# Side-chain replacements in a nanobody designed against a putative conjugative transposon protein

The target was a putative conjugative transposon protein from the Terrabacteria group.

Target sequence: MRRYLFDEHTIIANKTLAKEIGLNEALILQQINYWIEINKKTGKNFYEGRYWAYNSIRSWRENDFDYMSLDTVKRTFVKLEKQGYLISGNFNKDPRDKTKWYTIDEEKLFELYEKI

Starting nanobody (numbered sequentially, not by an antibody scheme): EVQLVESGGGLVQPGGSLRLSCVGSGRIESYNVRGWYRQAPGQEPEFLARIFTTGSTKYADSVKGRFTISRDLAKSTVYLQMDYLKPEDTAVYYCNAVNIFLFEKAWGQGTQVTVSS

This is the structural model for those sequences.
Amino acid sequence: MRRYLFDEHTIIANKTLAKEIGLNEALILQQINYWIEINKKTGKNFYEGRYWAYNSIRSWRENDFDYMSLDTVKRTFVKLEKQGYLISGNFNKDPRDKTKWYTIDEEKLFELYEKI
Amino acid sequence: EVQLVESGGGLVQPGGSLRLSCVGSGRIESYNVRGWYRQAPGQEPEFLARIFTTGSTKYADSVKGRFTISRDLAKSTVYLQMDYLKPEDTAVYYCNAVNIFLFEKAWGQGTQVTVSS
Repeated sequence: MRRYLFDEHTIIANKTLAKEIGLNEALILQQINYWIEINKKTGKNFYEGRYWAYNSIRSWRENDFDYMSLDTVKRTFVKLEKQGYLISGNFNKDPRDKTKWYTIDEEKLFELYEKI
Repeated sequence: EVQLVESGGGLVQPGGSLRLSCVGSGRIESYNVRGWYRQAPGQEPEFLARIFTTGSTKYADSVKGRFTISRDLAKSTVYLQMDYLKPEDTAVYYCNAVNIFLFEKAWGQGTQVTVSS
């Protein structure tokens, strides 16, 4: 019946993904997918044939990853972009707003899936 | 739970065409990748085509230009149009669906395609 030590504030990561790309990377990627799925169901943040999640790195840290330091969150986003699992964009109305929009490269992630 | 059902297989003469259908039901919306594979007796399964949620497609070199994957999102259905069929295309054809975030896949039961005179 009870699966967890506590019922609230549980974080979940896919162990196979964590082994392949790192635990922090897996946690961040899975949480971004969570928000993308919500936006897909609500029809929000659709650009260039994809659904996106929008937040500053500080907001990502404070709202979704407060168990990591800000620097750890920032480095993890950069690493995921360099590895090709995250795609960043800018669909902000104000061109001075540099806050990034993120989505997942399904084809790149599928390449990982095929190796396993 | 997800279920996949293929249809459209059969006997066809060389040079002919067939269109396979793969209807998905259940939690099919959580599956990001839909694809087609085939297997002849005594052979390893062969990838043919896949389609992603963006609509992007990929094809095996052996069928590029002859086979076309497409989809009908409203019916949760994926198709494989097979043109200029050859005897070596004879196999059981399977569709699959992959949830790349959960490392989960589902397969259909398969449909026989036989190309012979």

All structures and binding effects described here were predicted by computation, not measured.

## Design 1: N32L, F52L and L102R

Combining N32L, F52L and L102R greatly reduced predicted binding relative to the starting nanobody, which remained the parent sequence. In the parent, CDR2 residue F52 lay against target E106, E107 and F110, whereas N32 (CDR1) and L102 (CDR3) only grazed the target. The variant could not be placed reliably. Loss of the aromatic ring was a plausible cause, but was not tested alone.

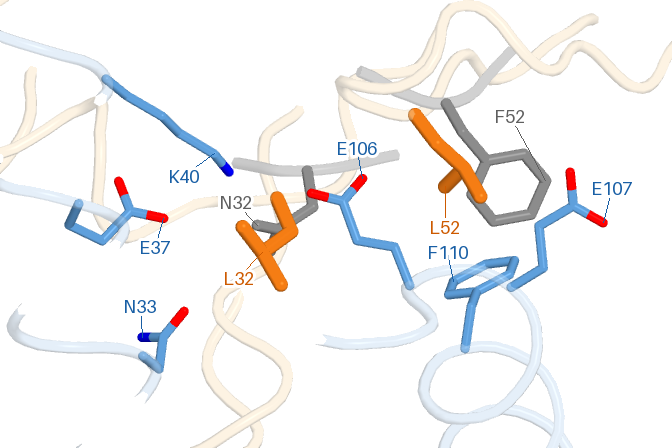
Replacements F52L and N32L near target N33, E37, K40, E106, E107 and F110, with old side chains gray, new ones orange and target residues blue. Each close-up shows one of several predicted models, with close polar atoms joined by dashes; the description keeps to bonds found in a majority of the models.

## Design 2: T54N

The CDR2 replacement T54N underperformed in silico. Threonine had rested against target R50, while the more polar asparagine only brushed target G49, R50 and E106. Binder T53 gained contact with target K40, but binder S56 lost its hydrogen bond to target E107, suggesting a less favorable seating of the loop in this parent.

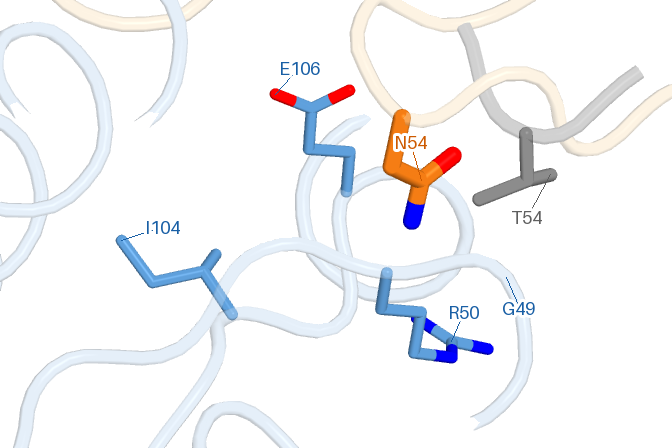
T54N beside target G49, R50, I104 and E106.

## Design 3: L102K

L102K was predicted to be harmless, though it offered no gain and was not kept. Leucine and lysine both made only marginal contact with target N14, so the added charge could probably remain in solvent.

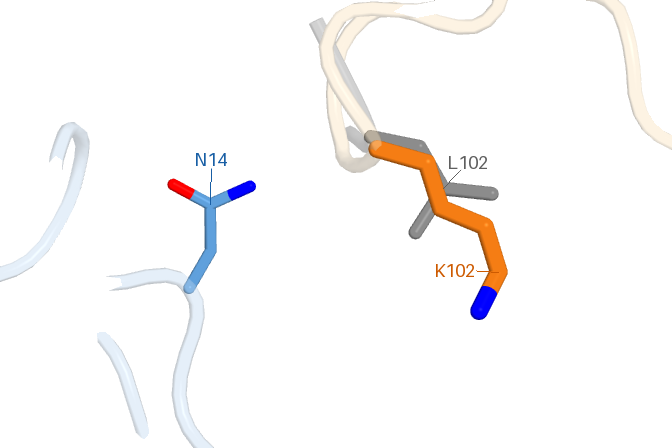
L102K with target N14.

## Design 4: V33R, V98I and F101P

The design carrying V33R, V98I and F101P was far inferior by the score. Binder V33 (CDR1) had contacted target F110, and in CDR3, V98 had met target F110 and Y113, and F101 target N33, I104 and L109. No dependable binding mode emerged afterward. A charge beside the target's aromatic ring, crowding by isoleucine or a proline-constrained loop could each have contributed.

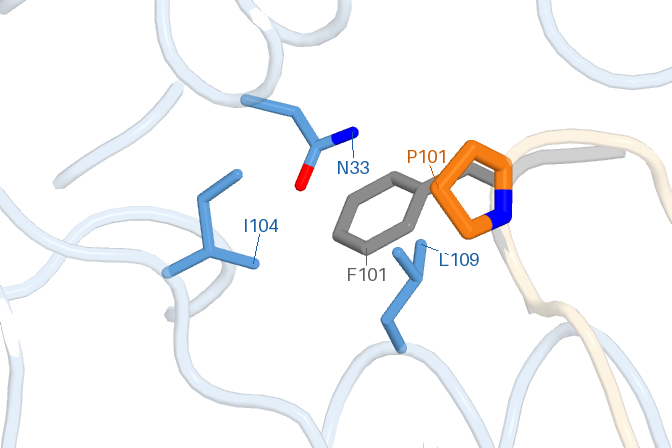
F101P, laid onto the parent's pose, with target N33, I104 and L109.

## Design 5: L102R

With L102R alone, predicted binding was essentially unchanged, and the parent sequence was retained. Arginine gave up the faint contact with target N14, and binder F103 lost contact with target L17, at no evident cost. This pointed to N32L, F52L or a combined effect as the source of the loss in design 1.

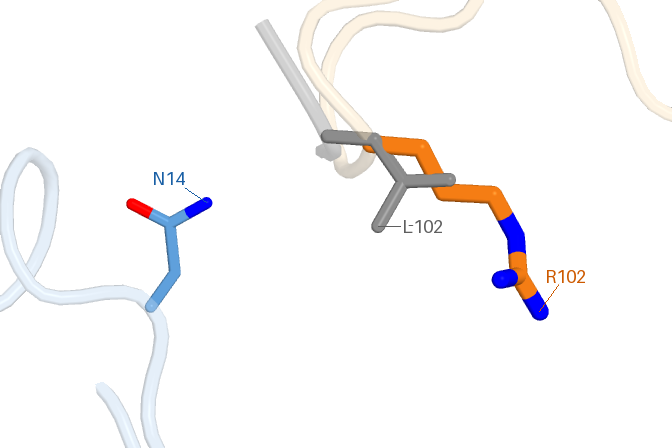
L102R with target N14.

## Design 6: S56E, I100Y and F103L

Together, S56E, I100Y and F103L were predicted to be very harmful. Binder S56 had hydrogen-bonded to target E107, I100 had sat against target E106, L109 and F110, and F103 had spanned target N14, T16, L17, Y113 and I116. The variant's position on the target was uncertain. Repulsion between glutamates and the bulk of tyrosine were possible causes, inseparable here from the smaller side chain at position 103.

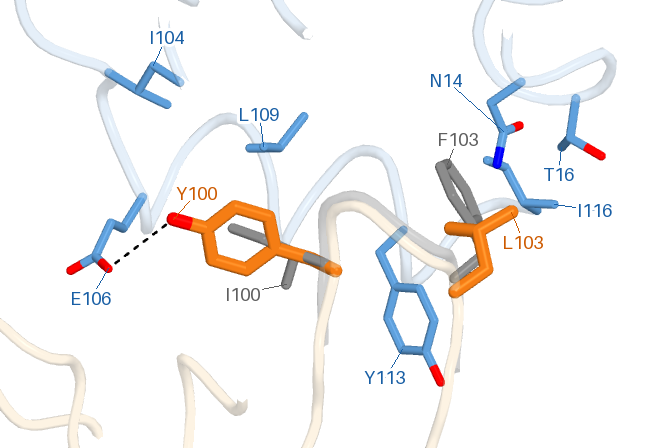
F103L and I100Y among target N14, T16, I104, E106, L109, Y113 and I116.

## Design 7: R50N, S56Y and F101K

Predicted binding was sharply reduced by R50N, S56Y and F101K. The binder's R50, in CDR2, had leaned on target F110 and formed a salt bridge with target E114. No reliable complex was obtained, but the new side chains seemed poorly matched: asparagine lacked the charge for that bridge, tyrosine replaced a small hydrogen-bond partner of target E107, and lysine brought charge toward nonpolar target I104 and L109.

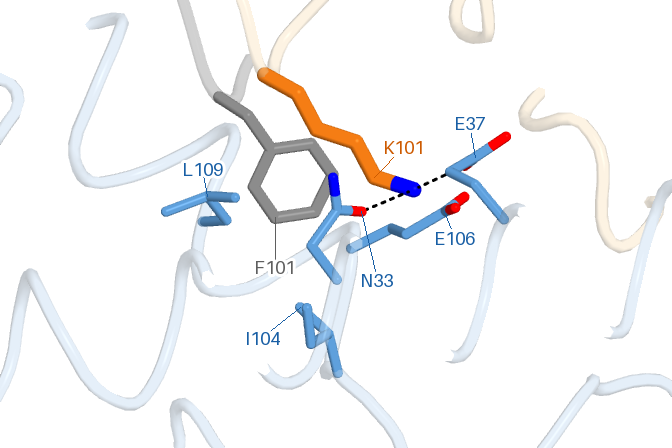
F101K near target N33, E37, I104, E106 and L109.

## Design 8: F101R

F101R was inferior to the parent sequence by the score. Arginine exchanged the ring's contacts with target N33, I104 and L109 for a salt bridge to target E37. Binder V98 also lost target Y113, and binder F103 lost target T16 and I116. The new ion pair apparently did not repay the packing lost across CDR3.

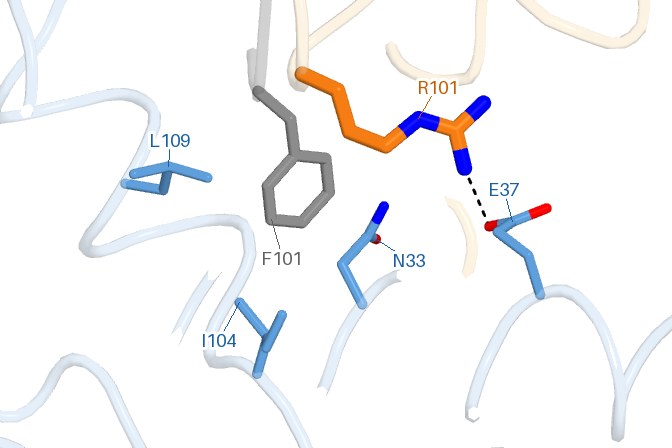
F101R with target N33, E37, I104 and L109.

## Design 9: E29D, T54A and V98A

The set E29D, T54A and V98A was predicted to be harmful. Binder position 29 (CDR1) had no persistent contact with either side chain. A54 only skimmed target R50 and nearby residues, and A98 no longer reached target F110 or Y113. Binder T53 and I100 gained target K40 and Y113, respectively, but each lost an interaction with target E106. The two truncations may have left the interface less well filled.

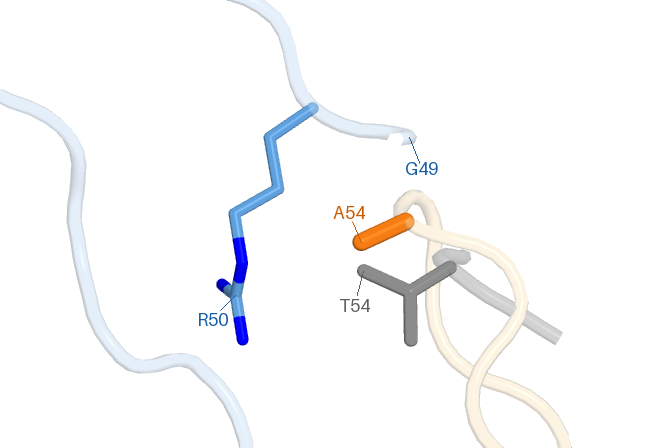
T54A beside target G49 and R50.

## Design 10: L102Y

L102Y performed on a par with the parent sequence in silico and was not adopted. Tyrosine, like leucine, scarcely reached target N14. Alongside the lysine and arginine results, this suggested that the side chain at position 102 contributed little.

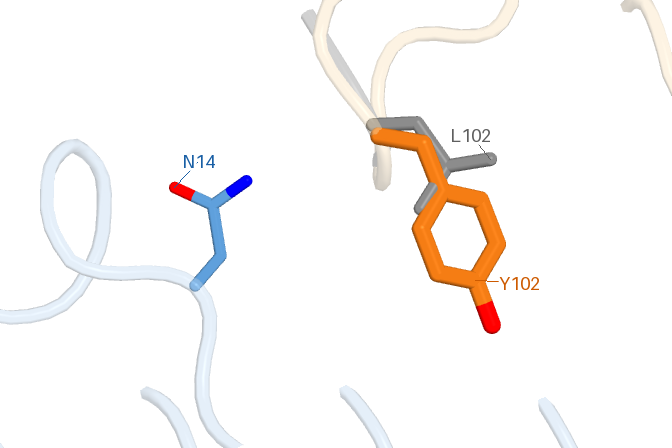
L102Y with target N14.

## Design 11: N32Q, I100L and F103M

N32Q, I100L and F103M together improved predicted binding, and this design became the parent sequence. The longer Q32 turned a glancing contact with target E106 into close packing. L100 kept target E106, L109 and F110 and added Y113. M103 kept target N14, T16, L17 and Y113 but not I116, while binder V98 lost target F110. Differently branched or more flexible nonpolar side chains may have fitted the helices better, although no single replacement could be credited.

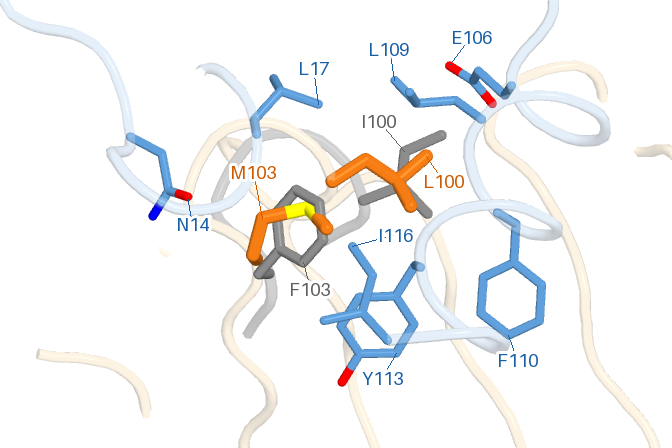
F103M and I100L among target N14, L17, E106, L109, F110, Y113 and I116.

## Design 12: R50Y, F52L and T53A

The variant with R50Y, F52L and T53A greatly underperformed the new parent in silico. Binder Y50 still met target F110 but lost the salt bridge to target E114. L52 retained target E107 without E106 or F110. A53 lost threonine's hydrogen bonds to target E106 and most of its contact with target K40. The combined loss suggested that CDR2 served as both a polar and a nonpolar anchor.

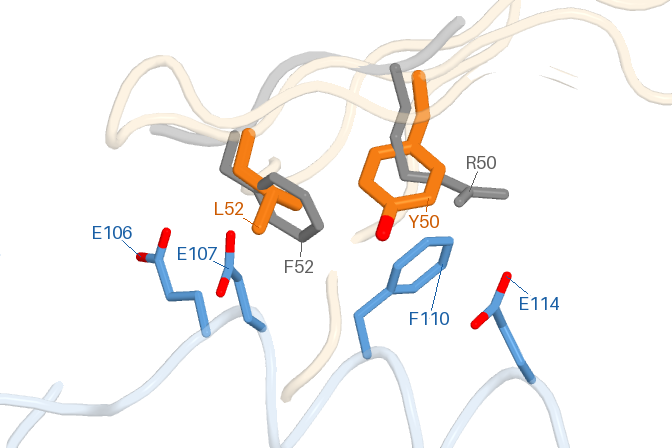
F52L and R50Y with target E106, E107, F110 and E114.

## Design 13: T53S, T54N and L100N

Introducing T53S, T54N and L100N gave a design far inferior by the score. In the parent, T53 had hydrogen-bonded to target E106, T54 had met target R50, and L100 had nestled among target E106, L109, F110 and Y113. The new contacts could not be assigned with confidence. A polar amide in that largely hydrophobic site was the likeliest liability, since burial would cost it hydrogen bonds to water.

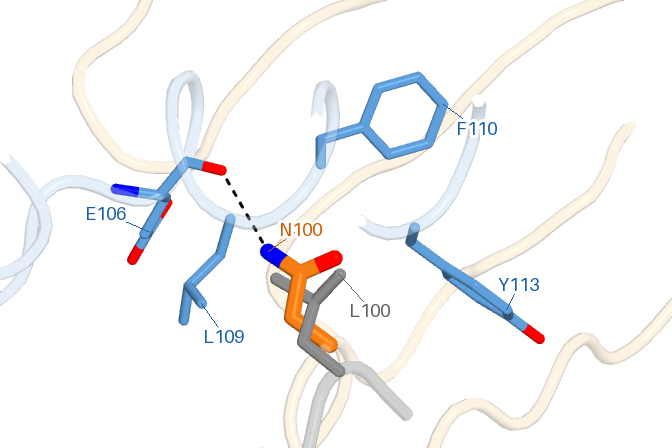
L100N with target E106, L109, F110 and Y113.

## Design 14: F52W

On its own, F52W reduced predicted binding. Tryptophan contacted target E106, E107 and F110, as phenylalanine had, but a salt bridge between binder K58 and target E107 disappeared. The larger ring thus found no new partner and may have disturbed its neighbors.

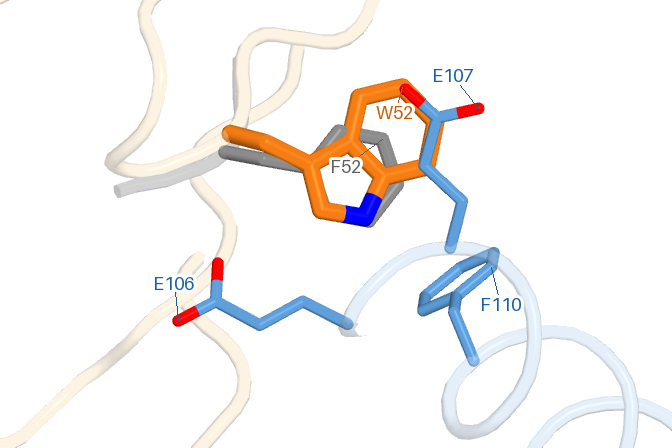
F52W with target E106, E107 and F110.

## Design 15: F101L

F101L outperformed the parent sequence in silico and was carried forward. Phenylalanine had contacted target L29, Q30, N33, I104 and L109 in this parent, and leucine kept only L29, Q30 and N33. The contacts did not explain the gain, although a smaller, still nonpolar side chain may have been easier to accommodate.

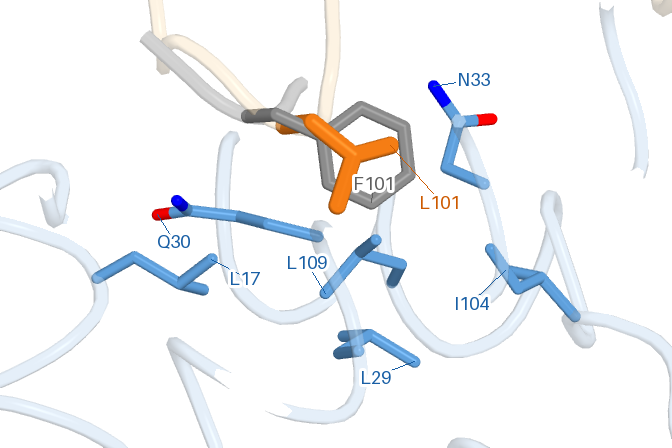
F101L among target L17, L29, Q30, N33, I104 and L109.

## Design 16: E29D, T53S and T54N

E29D, T53S and T54N were predicted to be jointly harmless, without displacing the parent sequence. D29 stayed at the fringe near target E37, and S53 preserved the backbone and side-chain hydrogen bonds to target E106. N54 again loosened contact with target R50, so the penalty seen in design 2 apparently depended on the surrounding sequence. Tolerance of T53S and T54N here added to the suspicion of L100N in design 13.

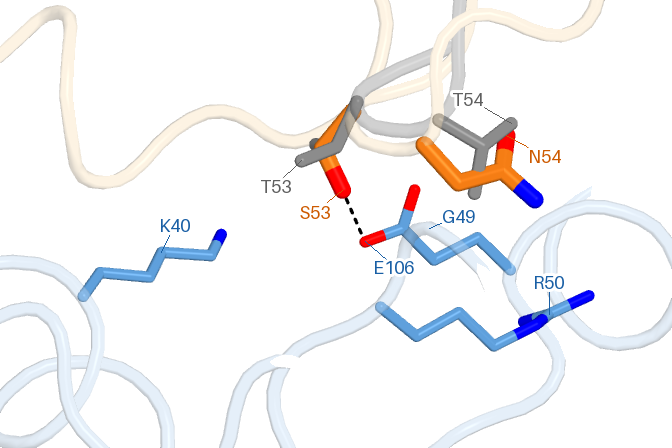
T53S and T54N near target K40, G49, R50 and E106.

## Design 17: S30L, T54I and E104L

With S30L, T54I and E104L, predicted binding was greatly reduced. In CDR1, L30 still touched target E37 but could not make serine's hydrogen bond to it. I54 kept contact with target R50, binder position 104 (CDR3) made no lasting contact before or after, and binder L101 gained target L109. The lost hydrogen bond was the clearest change, but may not account for so large an effect.

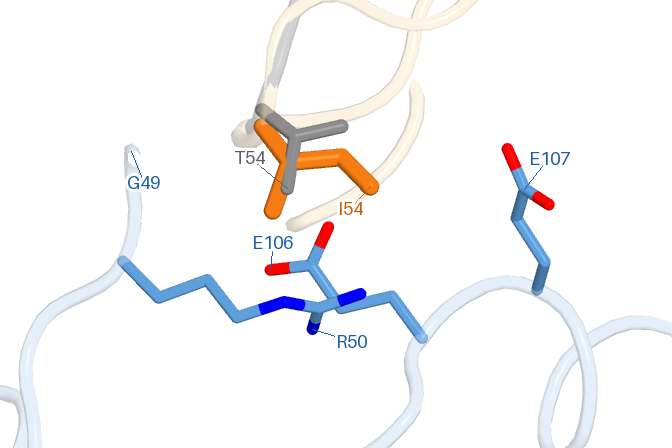
T54I with target G49, R50, E106 and E107.

## The final design and what the target favored

Design 15, carrying N32Q, I100L, F101L and F103M, was the best overall. It was far superior to the starting nanobody by the score, and its interface was modelled with confidence.

Final sequence: EVQLVESGGGLVQPGGSLRLSCVGSGRIESYQVRGWYRQAPGQEPEFLARIFTTGSTKYADSVKGRFTISRDLAKSTVYLQMDYLKPEDTAVYYCNAVNLLLMEKAWGQGTQVTVSS

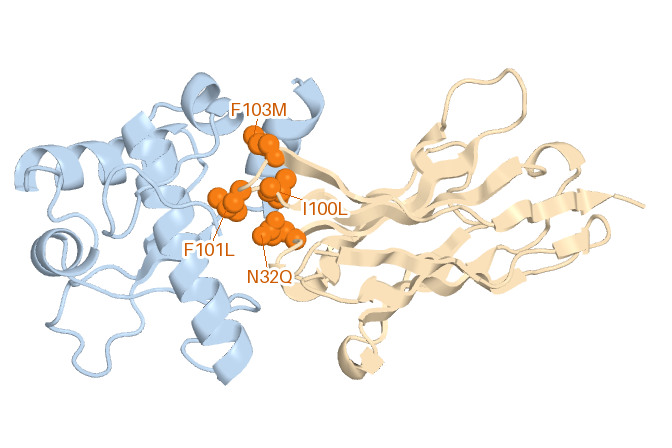
The whole final complex, with the target pale blue, the binder pale orange and side chains that differ from the start as orange spheres.

The predictions favored nonpolar coverage of target L109, F110 and Y113, shared among binder V33, F52, V98, L100 and M103. Medium-sized hydrophobic side chains suited CDR3, with L101 against target L29, Q30 and N33, and M103 also reaching target N14, T16, L17 and L112. Binder position 102, which finally hydrogen-bonded to target N14 through its backbone, had tolerated charged and aromatic side chains in the starting nanobody.

Around this core, the favored designs supplied partners for the target's glutamates: binder S30 for E37, Q32 and a small hydroxyl residue at 53 for E106, S56 for E107, and R50 for E114. Phenylalanine was preferred to tryptophan at binder position 52, and no design replacing T54 improved on its parent. The predictions disfavored positive charge at 101 and, on evidence from combined replacements only, asparagine or tyrosine at 100, proline at 101, alanine at 98, and removal of the hydrogen bonds and salt bridge to those glutamates.